# Binding the exposed strands of a Helicobacter DUF2603 protein

An exposed β-strand poses a particular chemical problem: its backbone offers hydrogen bonds to almost any partner strand, so recognition must come from the side chains around it. On this DUF2603 domain-containing protein from Helicobacter, the site comprised strands, loops and a helix, with greasy patches lying beside charged groups.

Target sequence: MAKRTKYDKKKLVESLQTLSNVAYMAKLDDARWLLEFVEGDFNENEAWFLKTTEGKEFVALPQFALQNLLGHVQQHNEEKFLMLLRYEIRELMPIDLEDTMAVALHEFHSYKQSNGNIQDIDAKAFAKNIKLAHPNLFLRLDSIFKL

Starting binder, 63 residues: MSPEQLDRFIDAAWAALERARRRDPAPGGPQFVAVDADDPGDVTVVDVTLLPDRRRAILRLDP

Co-folded model of the target and the binder:
Amino acid sequence: MAKRTKYDKKKLVESLQTLSNVAYMAKLDDARWLLEFVEGDFNENEAWFLKTTEGKEFVALPQFALQNLLGHVQQHNEEKFLMLLRYEIRELMPIDLEDTMAVALHEFHSYKQSNGNIQDIDAKAFAKNIKLAHPNLFLRLDSIFKL
Amino acid sequence: MSPEQLDRFIDAAWAALERARRRDPAPGGPQFVAVDADDPGDVTVVDVTLLPDRRRAILRLDP
């Protein structure tokens, strides 16, 4: 389940827009609303489309469902980043791509534990930092020409 | 929903989940996250209490 790679931002938005569970909202006071379920039977594990009499619309998601959806988005972004990272590392001429990727993956997991969110991480910059930190994993022609 | 709106939703949703994680568990009913369809960056934790008829519920918006 957490390994599905077919999610993207557009598909996630489309799935939310097709929810069949519907309730109307009517204001009771400053902090409370009355929901009346119109389509579907209430299920605490499902998402609901909410509509006020004024036409304002909300989507209500169970907290765990949102966490699961965001977990899938994060996994997809991570998989995409690692594919880009592999490409960028290969462009830096590693002696052995798979050995270098094993080191880079270790560094990535350490980064992820410290930072949590990887949404805007630059694969090219990350690859360059791997080479700077582990120059012995790459062909030495660059260091010769830097003299 | 535009790619920019989706990005705002993702950021707001993570923030809402972080706020919910810091709260003590509420045994009185399931917690939901309400998202404004016209402003996905407006994400609020809400409590839903089902009424005895099972056709209605009380939704409380967190201030």

All structures and effects described here came from a prediction model and may not reflect real binding.

The binder's first strand paired with target residues 57–63, its third strand paired with target residues 31–37, and its first helix lay against the target helix bearing Leu66 and Leu70.

## The first strand and its neighbours

Under the first variant, Leu17Asn with Ala37Arg, the predicted interaction with the target was favoured. In the binder's helix, Asn17 kept only target Leu70 from the leucine's broader footprint. In the loop after the first strand, Ala37 had touched only target Glu57. Arg37 kept that backbone hydrogen bond, laid its long chain against target Phe49, Phe58 and Val59, and formed a salt bridge with Glu57. The arginine seemed the likelier source of the gain, though the swaps were not separated. Both were carried forward.

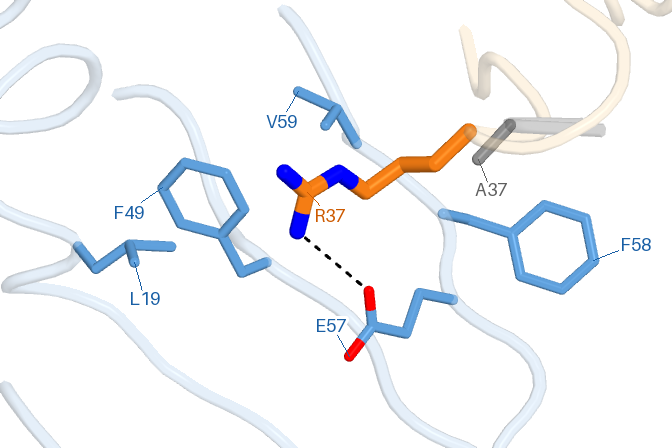
Ala37Arg beside target Phe49, Glu57, Phe58 and Val59, with the old side chain gray, the new one orange and target residues blue. Here and below, any dashes link polar atoms that lie close in one sampled model; the text follows the consensus of the predictions, so the two can differ.

Once Val35Phe and Arg37Ser were made, the modelled grip was far looser than that of the best design so far. The binder's Phe35 added packing against target Val59, but Ser37, though hydrogen-bonded to the backbone of target Glu57, gave up the arginine's salt bridge and hydrophobic contacts.

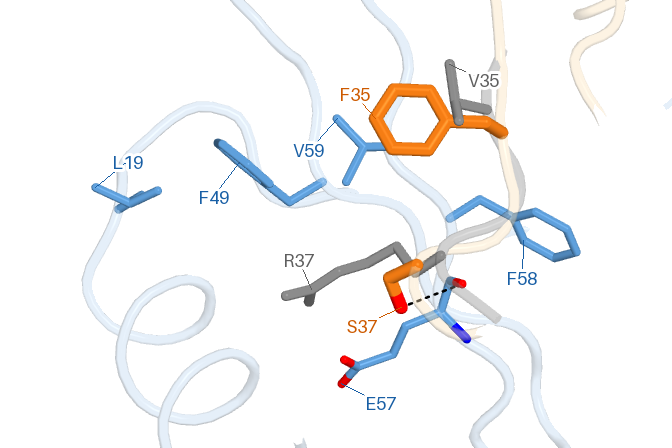
Arg37Ser and Val35Phe with target Phe49, Glu57, Phe58 and Val59.

The binder carrying Phe32Val and Ala57Lys showed a loss of predicted affinity. Its Phe32, in the first strand, had spread across target Phe42, Glu44, Ala60, Leu61 and Pro62, whereas valine reached only Phe42 and Ala60. Lys57, in the third strand, added contact with target Phe42, which probably could not make up for the missing ring.

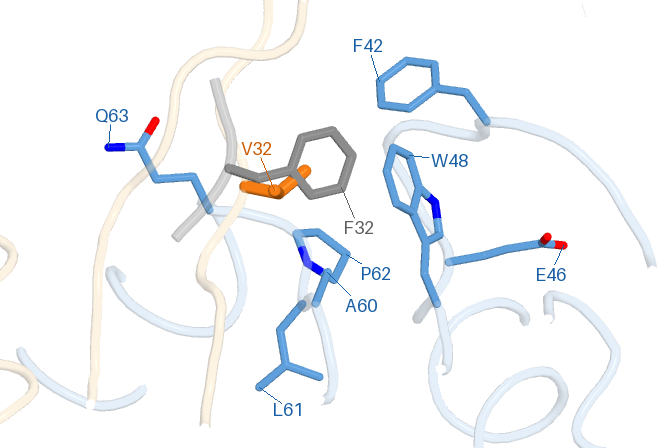
Phe32Val with target Phe42, Trp48, Ala60, Leu61 and Pro62.

With Asp36Lys alone, the computed interaction was disfavoured. The binder's Asp36 had formed a salt bridge with target Lys56. Lysine still rested on target Phe58, but the bridge was gone, and putting a positive charge where a negative one had been paired was the likely cost.

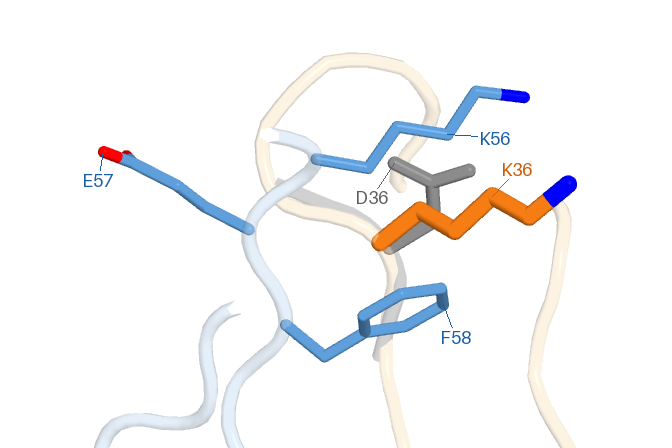
Asp36Lys with target Lys56, Glu57 and Phe58.

Arg37Tyr with Arg56Tyr loosened the predicted grip. On the binder's third strand, Tyr56 lay against target Leu34 and Glu36 just as arginine had. Tyr37, however, touched only target Glu57 and made no salt bridge, suggesting that a rigid ring was a poor substitute for the flexible, charged chain.

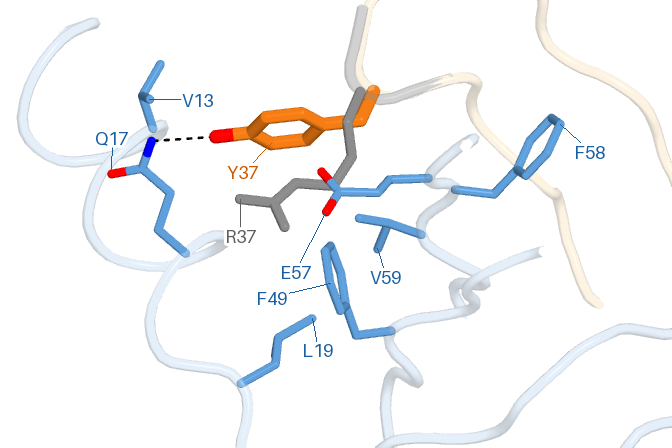
Arg37Tyr with target Phe49, Glu57, Phe58 and Val59.

Phe32Val with Asp36Glu brought a large loss of predicted affinity. The model could not place this binder reliably, so there were no new contacts to read. The swaps altered both the ring over target Phe42 and the reach of the acid facing target Lys56, and their shares could not be separated.

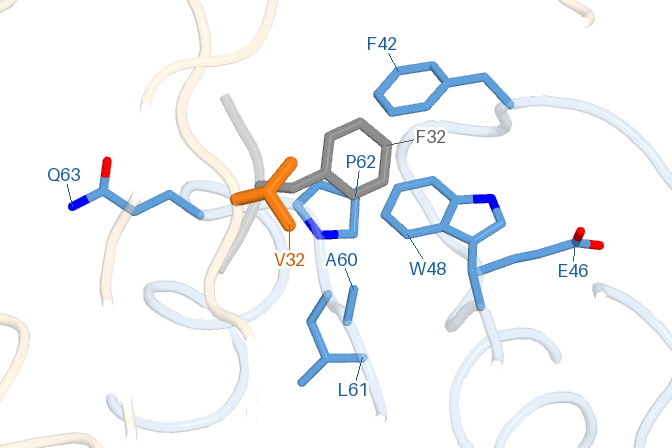
Position 32, site of Phe32Val, with target Phe42, Trp48, Ala60, Leu61 and Pro62.

## The helix and the flanking loops

Under Ala13Trp, the modelled interaction was favoured. In the binder's helix, Ala13 had touched target Leu66 and Leu70. Tryptophan kept both, extended to Gln63 and Gln67, and hydrogen-bonded to Gln63. An indole, with its broad nonpolar face and NH donor, plausibly suited this patch of leucines edged by glutamines. The binder's Asn17 also left Leu70 and hydrogen-bonded to Gln63. Trp13 joined Asn17 and Arg37 in the best design so far.

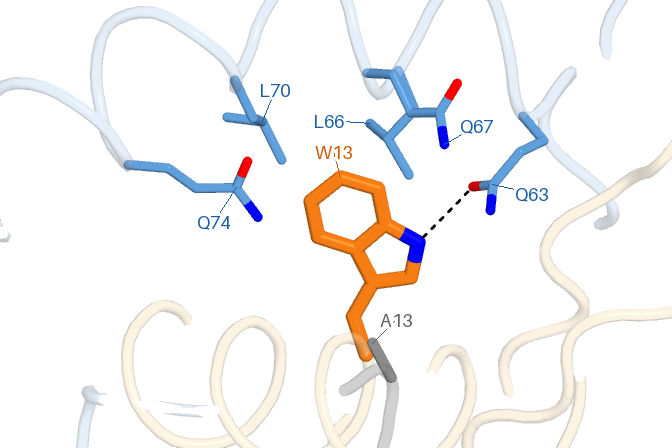
Ala13Trp with target Gln63, Leu66, Gln67 and Leu70.

Once Arg55Asn was made, the binder was predicted to grip about as tightly as before. This binder loop residue lost a salt bridge to target Asp41 and a side-chain hydrogen bond to the backbone of target Phe37, but its own backbone still paired with Phe37. The bridge was apparently dispensable, perhaps because water competed for it. The swap was not kept.

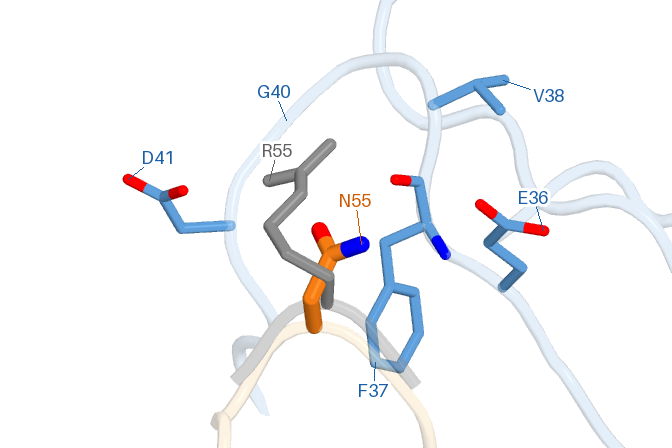
Arg55Asn with target Phe37, Gly40 and Asp41.

The binder carrying Arg37Leu showed lower computed affinity. Leucine retained the contacts with target Phe49, Glu57, Phe58 and Val59 and the backbone hydrogen bond, but could not form the salt bridge. This suggested that the charge mattered beyond the packing, although the binder's Trp13 also lost its hydrogen bond to target Gln63.

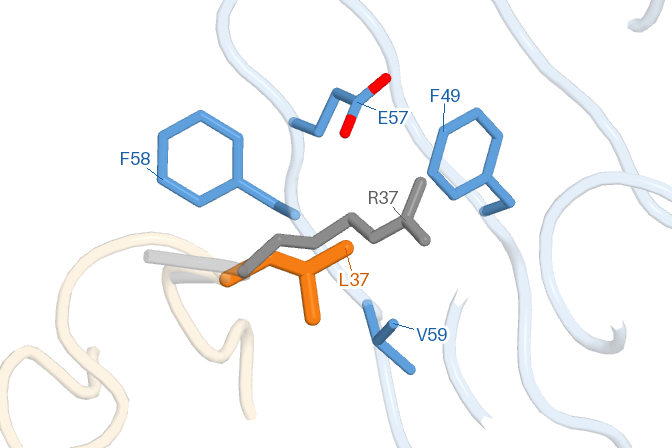
Arg37Leu with target Phe49, Glu57, Phe58 and Val59.

Under Phe9Val with Ala57Gln, the predicted interaction was strongly disfavoured. The binder's helical Phe9 had rested on target Leu66, while valine made no lasting contact. On the third strand, Gln57 traded target Phe37 for Phe42. Either disturbance to hydrophobic packing could have been responsible.

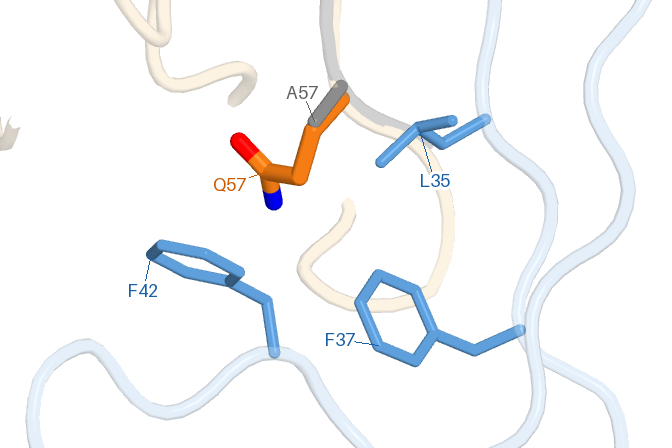
Ala57Gln with target Leu35, Phe37 and Phe42.

## The strands and their surroundings

Val33Ala with Arg37Glu left the modelled grip much looser. Ala33 preserved the binder's strand pairing with target Leu61 but no longer reached target Gln63 or Leu66. Glu37 kept much of the arginine's packing, yet set a negative charge beside target Glu57. Repulsion and lost packing may both have contributed.

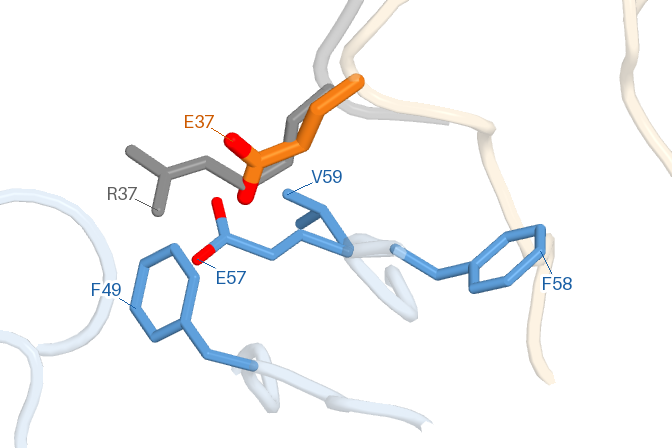
Arg37Glu with target Phe49, Glu57, Phe58 and Val59.

Relative to the best design so far, Pro30His with Asp36Gln lost predicted affinity. His30, in the binder loop before the first strand, added target Phe42 to its contact with Glu44. Gln36 lay against target Lys56 and Phe58 but had no charge to offer the lysine. That fitted the Asp36Lys result, though losing the proline could also have mattered.

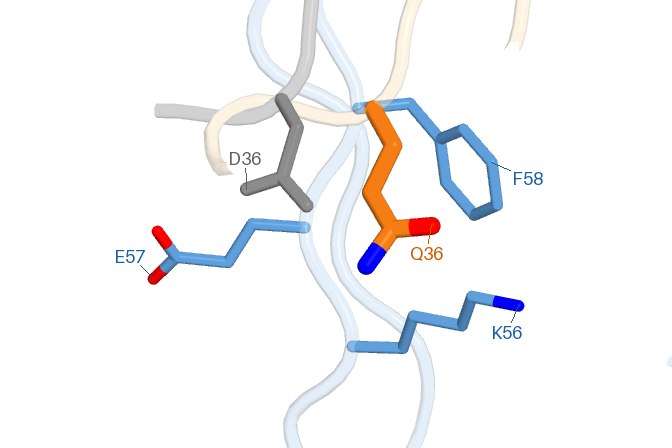
Asp36Gln with target Lys56, Glu57 and Phe58.

Under Trp14Arg with Arg56Tyr, the computed interaction was essentially unaffected. The binder's helical Trp14 had lain against target Gln74 and Asn117, whereas arginine only grazed Asn117. Tyr56 again kept the contacts with target Leu34 and Glu36. Unless the effects cancelled, both positions were tolerant, which pointed to Arg37Tyr as the cause of the earlier loss. Neither swap was kept.

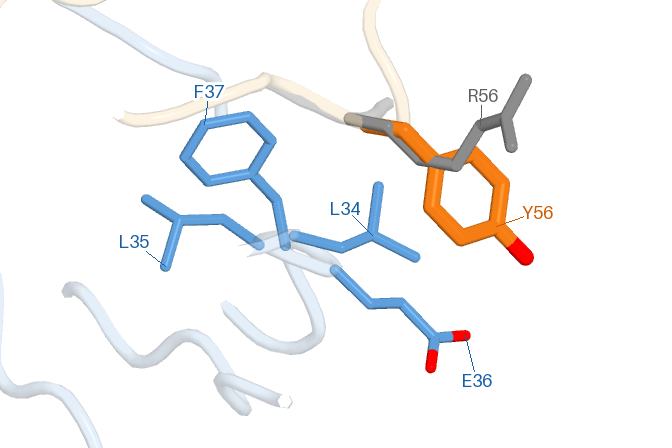
Arg56Tyr with target Leu34, Leu35, Glu36 and Phe37.

Once Val45Ala was made, the predicted grip was far looser. Val45, on the binder's second strand, had only brushed target Gln63, and alanine made no lasting contact. So small a change in contacts did not explain the result; the valine may have been supporting the binder's own fold.

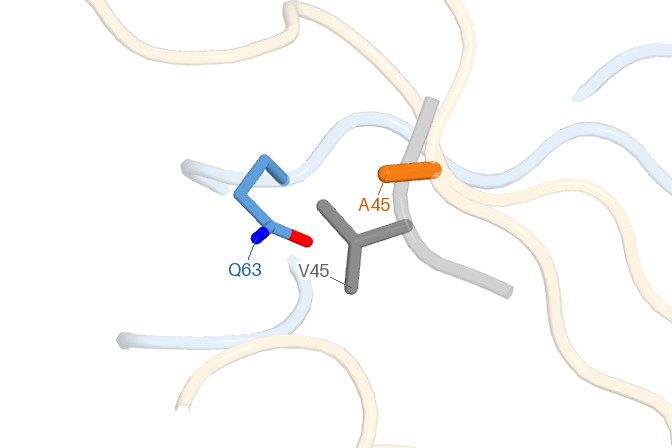
Val45Ala with target Gln63.

The binder carrying Gly29Tyr and Phe32His showed a drop in modelled affinity. Its loop position 29 held no steady contact with either residue. His32 kept most of the phenylalanine's neighbours and hydrogen-bonded to target Trp48 and the backbone of Glu46, but lost target Phe42. A polar ring may have suited this largely greasy patch less well, or the loop may have needed glycine's flexibility.

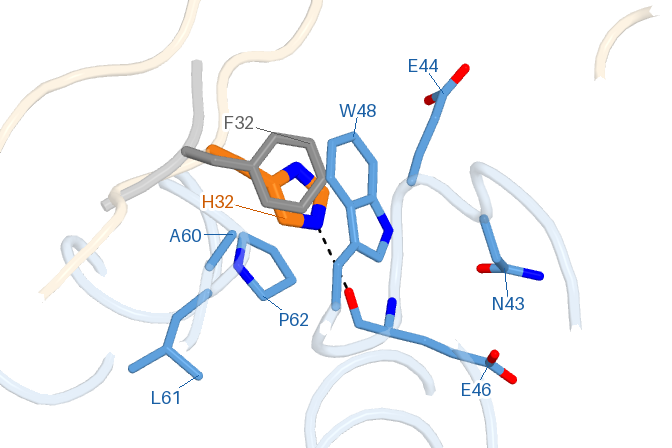
Phe32His with target Glu44, Glu46, Trp48, Ala60, Leu61 and Pro62.

## The third strand and outlying positions

Under Phe9Glu with Leu59Glu, the predicted interaction was heavily disfavoured, and the model found no convincing complex. The binder's Phe9 had covered target Leu66, and its third-strand Leu59 had packed against target Trp33 and Leu35. Burying carboxylates against such surfaces would be costly, though neither swap was tested alone.

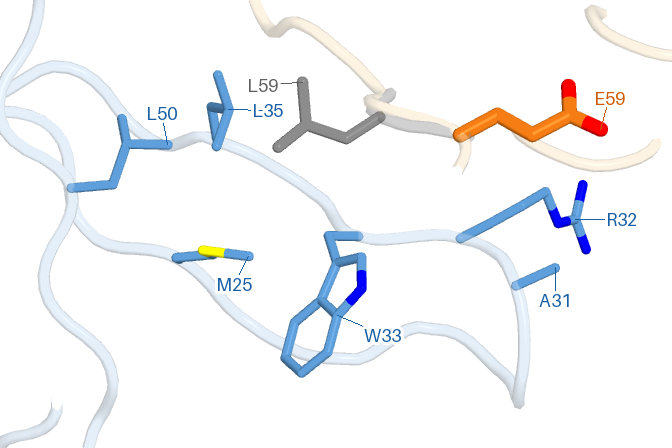
Position 59, site of Leu59Glu, with target Met25, Trp33 and Leu35.

Once Ala57Tyr and Ile58Trp were made, the computed grip slackened. The binder's Tyr57 added target Leu35 and Phe42 to its contact with Phe37, while Trp58 rested on target Arg32 as isoleucine had. However, the binder's Leu50 lost both Phe37 and Phe42, so the added bulk may have displaced existing packing.

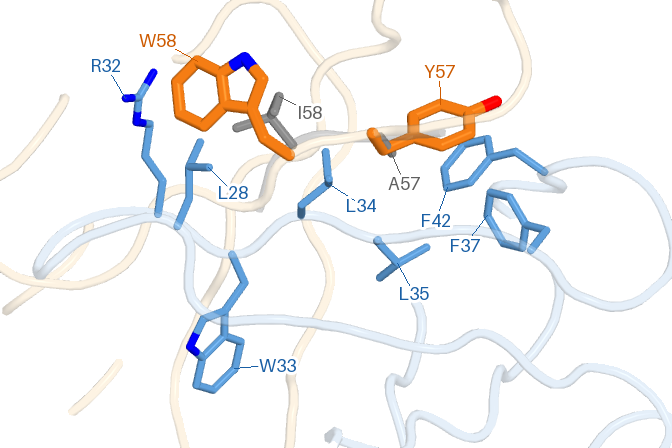
Ala57Tyr and Ile58Trp with target Arg32, Leu35, Phe37 and Phe42.

The binder carrying Gly28Gln showed no appreciable change in predicted affinity. Neither residue at this binder loop position made a steady contact with the target, which probably explained the indifference. The swap was not kept.

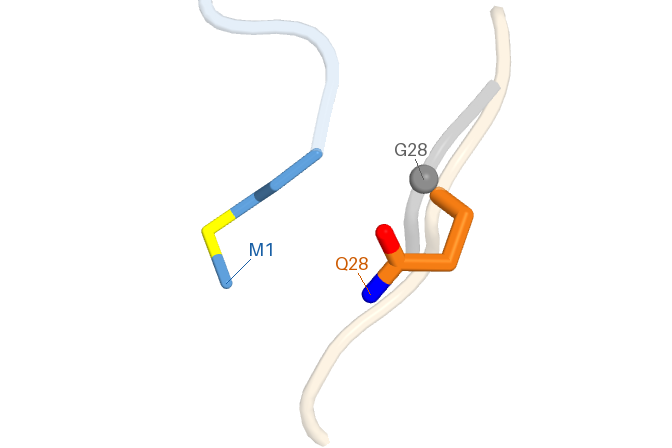
Gly28Gln with target Met1.

## What the target wants from a binder

The best design overall carried Ala13Trp, Leu17Asn and Ala37Arg. It was predicted to bind far better than the starting design, with a confidently modelled interface.

Final binder: MSPEQLDRFIDAWWAANERARRRDPAPGGPQFVAVDRDDPGDVTVVDVTLLPDRRRAILRLDP

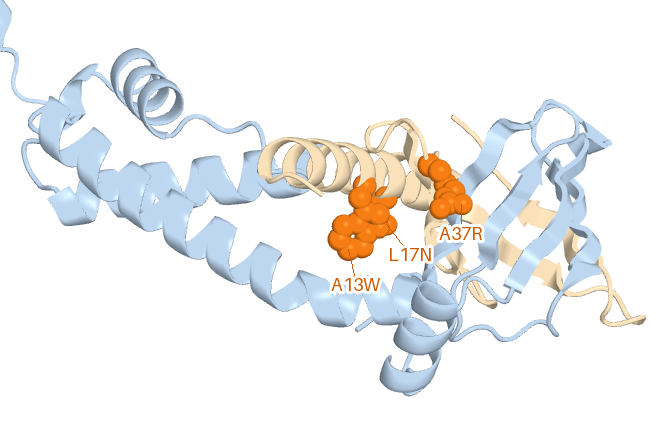
The final complex, with the target pale blue, the binder pale orange and the side chains that differ from the start as orange spheres.

The predictions favoured a binder that paired with both target strands and matched the side chains alongside them. At binder position 37 they favoured arginine, which could both pack near target Phe49 and pair with target Glu57; every variant that replaced it fared worse. At position 36 they favoured aspartate opposite target Lys56. At position 13 they favoured tryptophan, covering the target helix's leucines and hydrogen-bonding to its Gln63, a bond partner shared with the binder's Asn17.

The predictions also favoured keeping the binder's hydrophobic Phe9, Phe32, Val33 and Leu59 and its small Ala57, although that evidence came only from paired swaps. Val45 was worth keeping despite its marginal contact, while binder positions 14, 28, 55 and 56 tolerated the swaps tried. The changes to avoid, on these predictions, were like charges beside target Lys56 or Glu57, acids on the hydrophobic patches, smaller side chains in place of the packed ones, and extra bulk near target Phe37 and Phe42.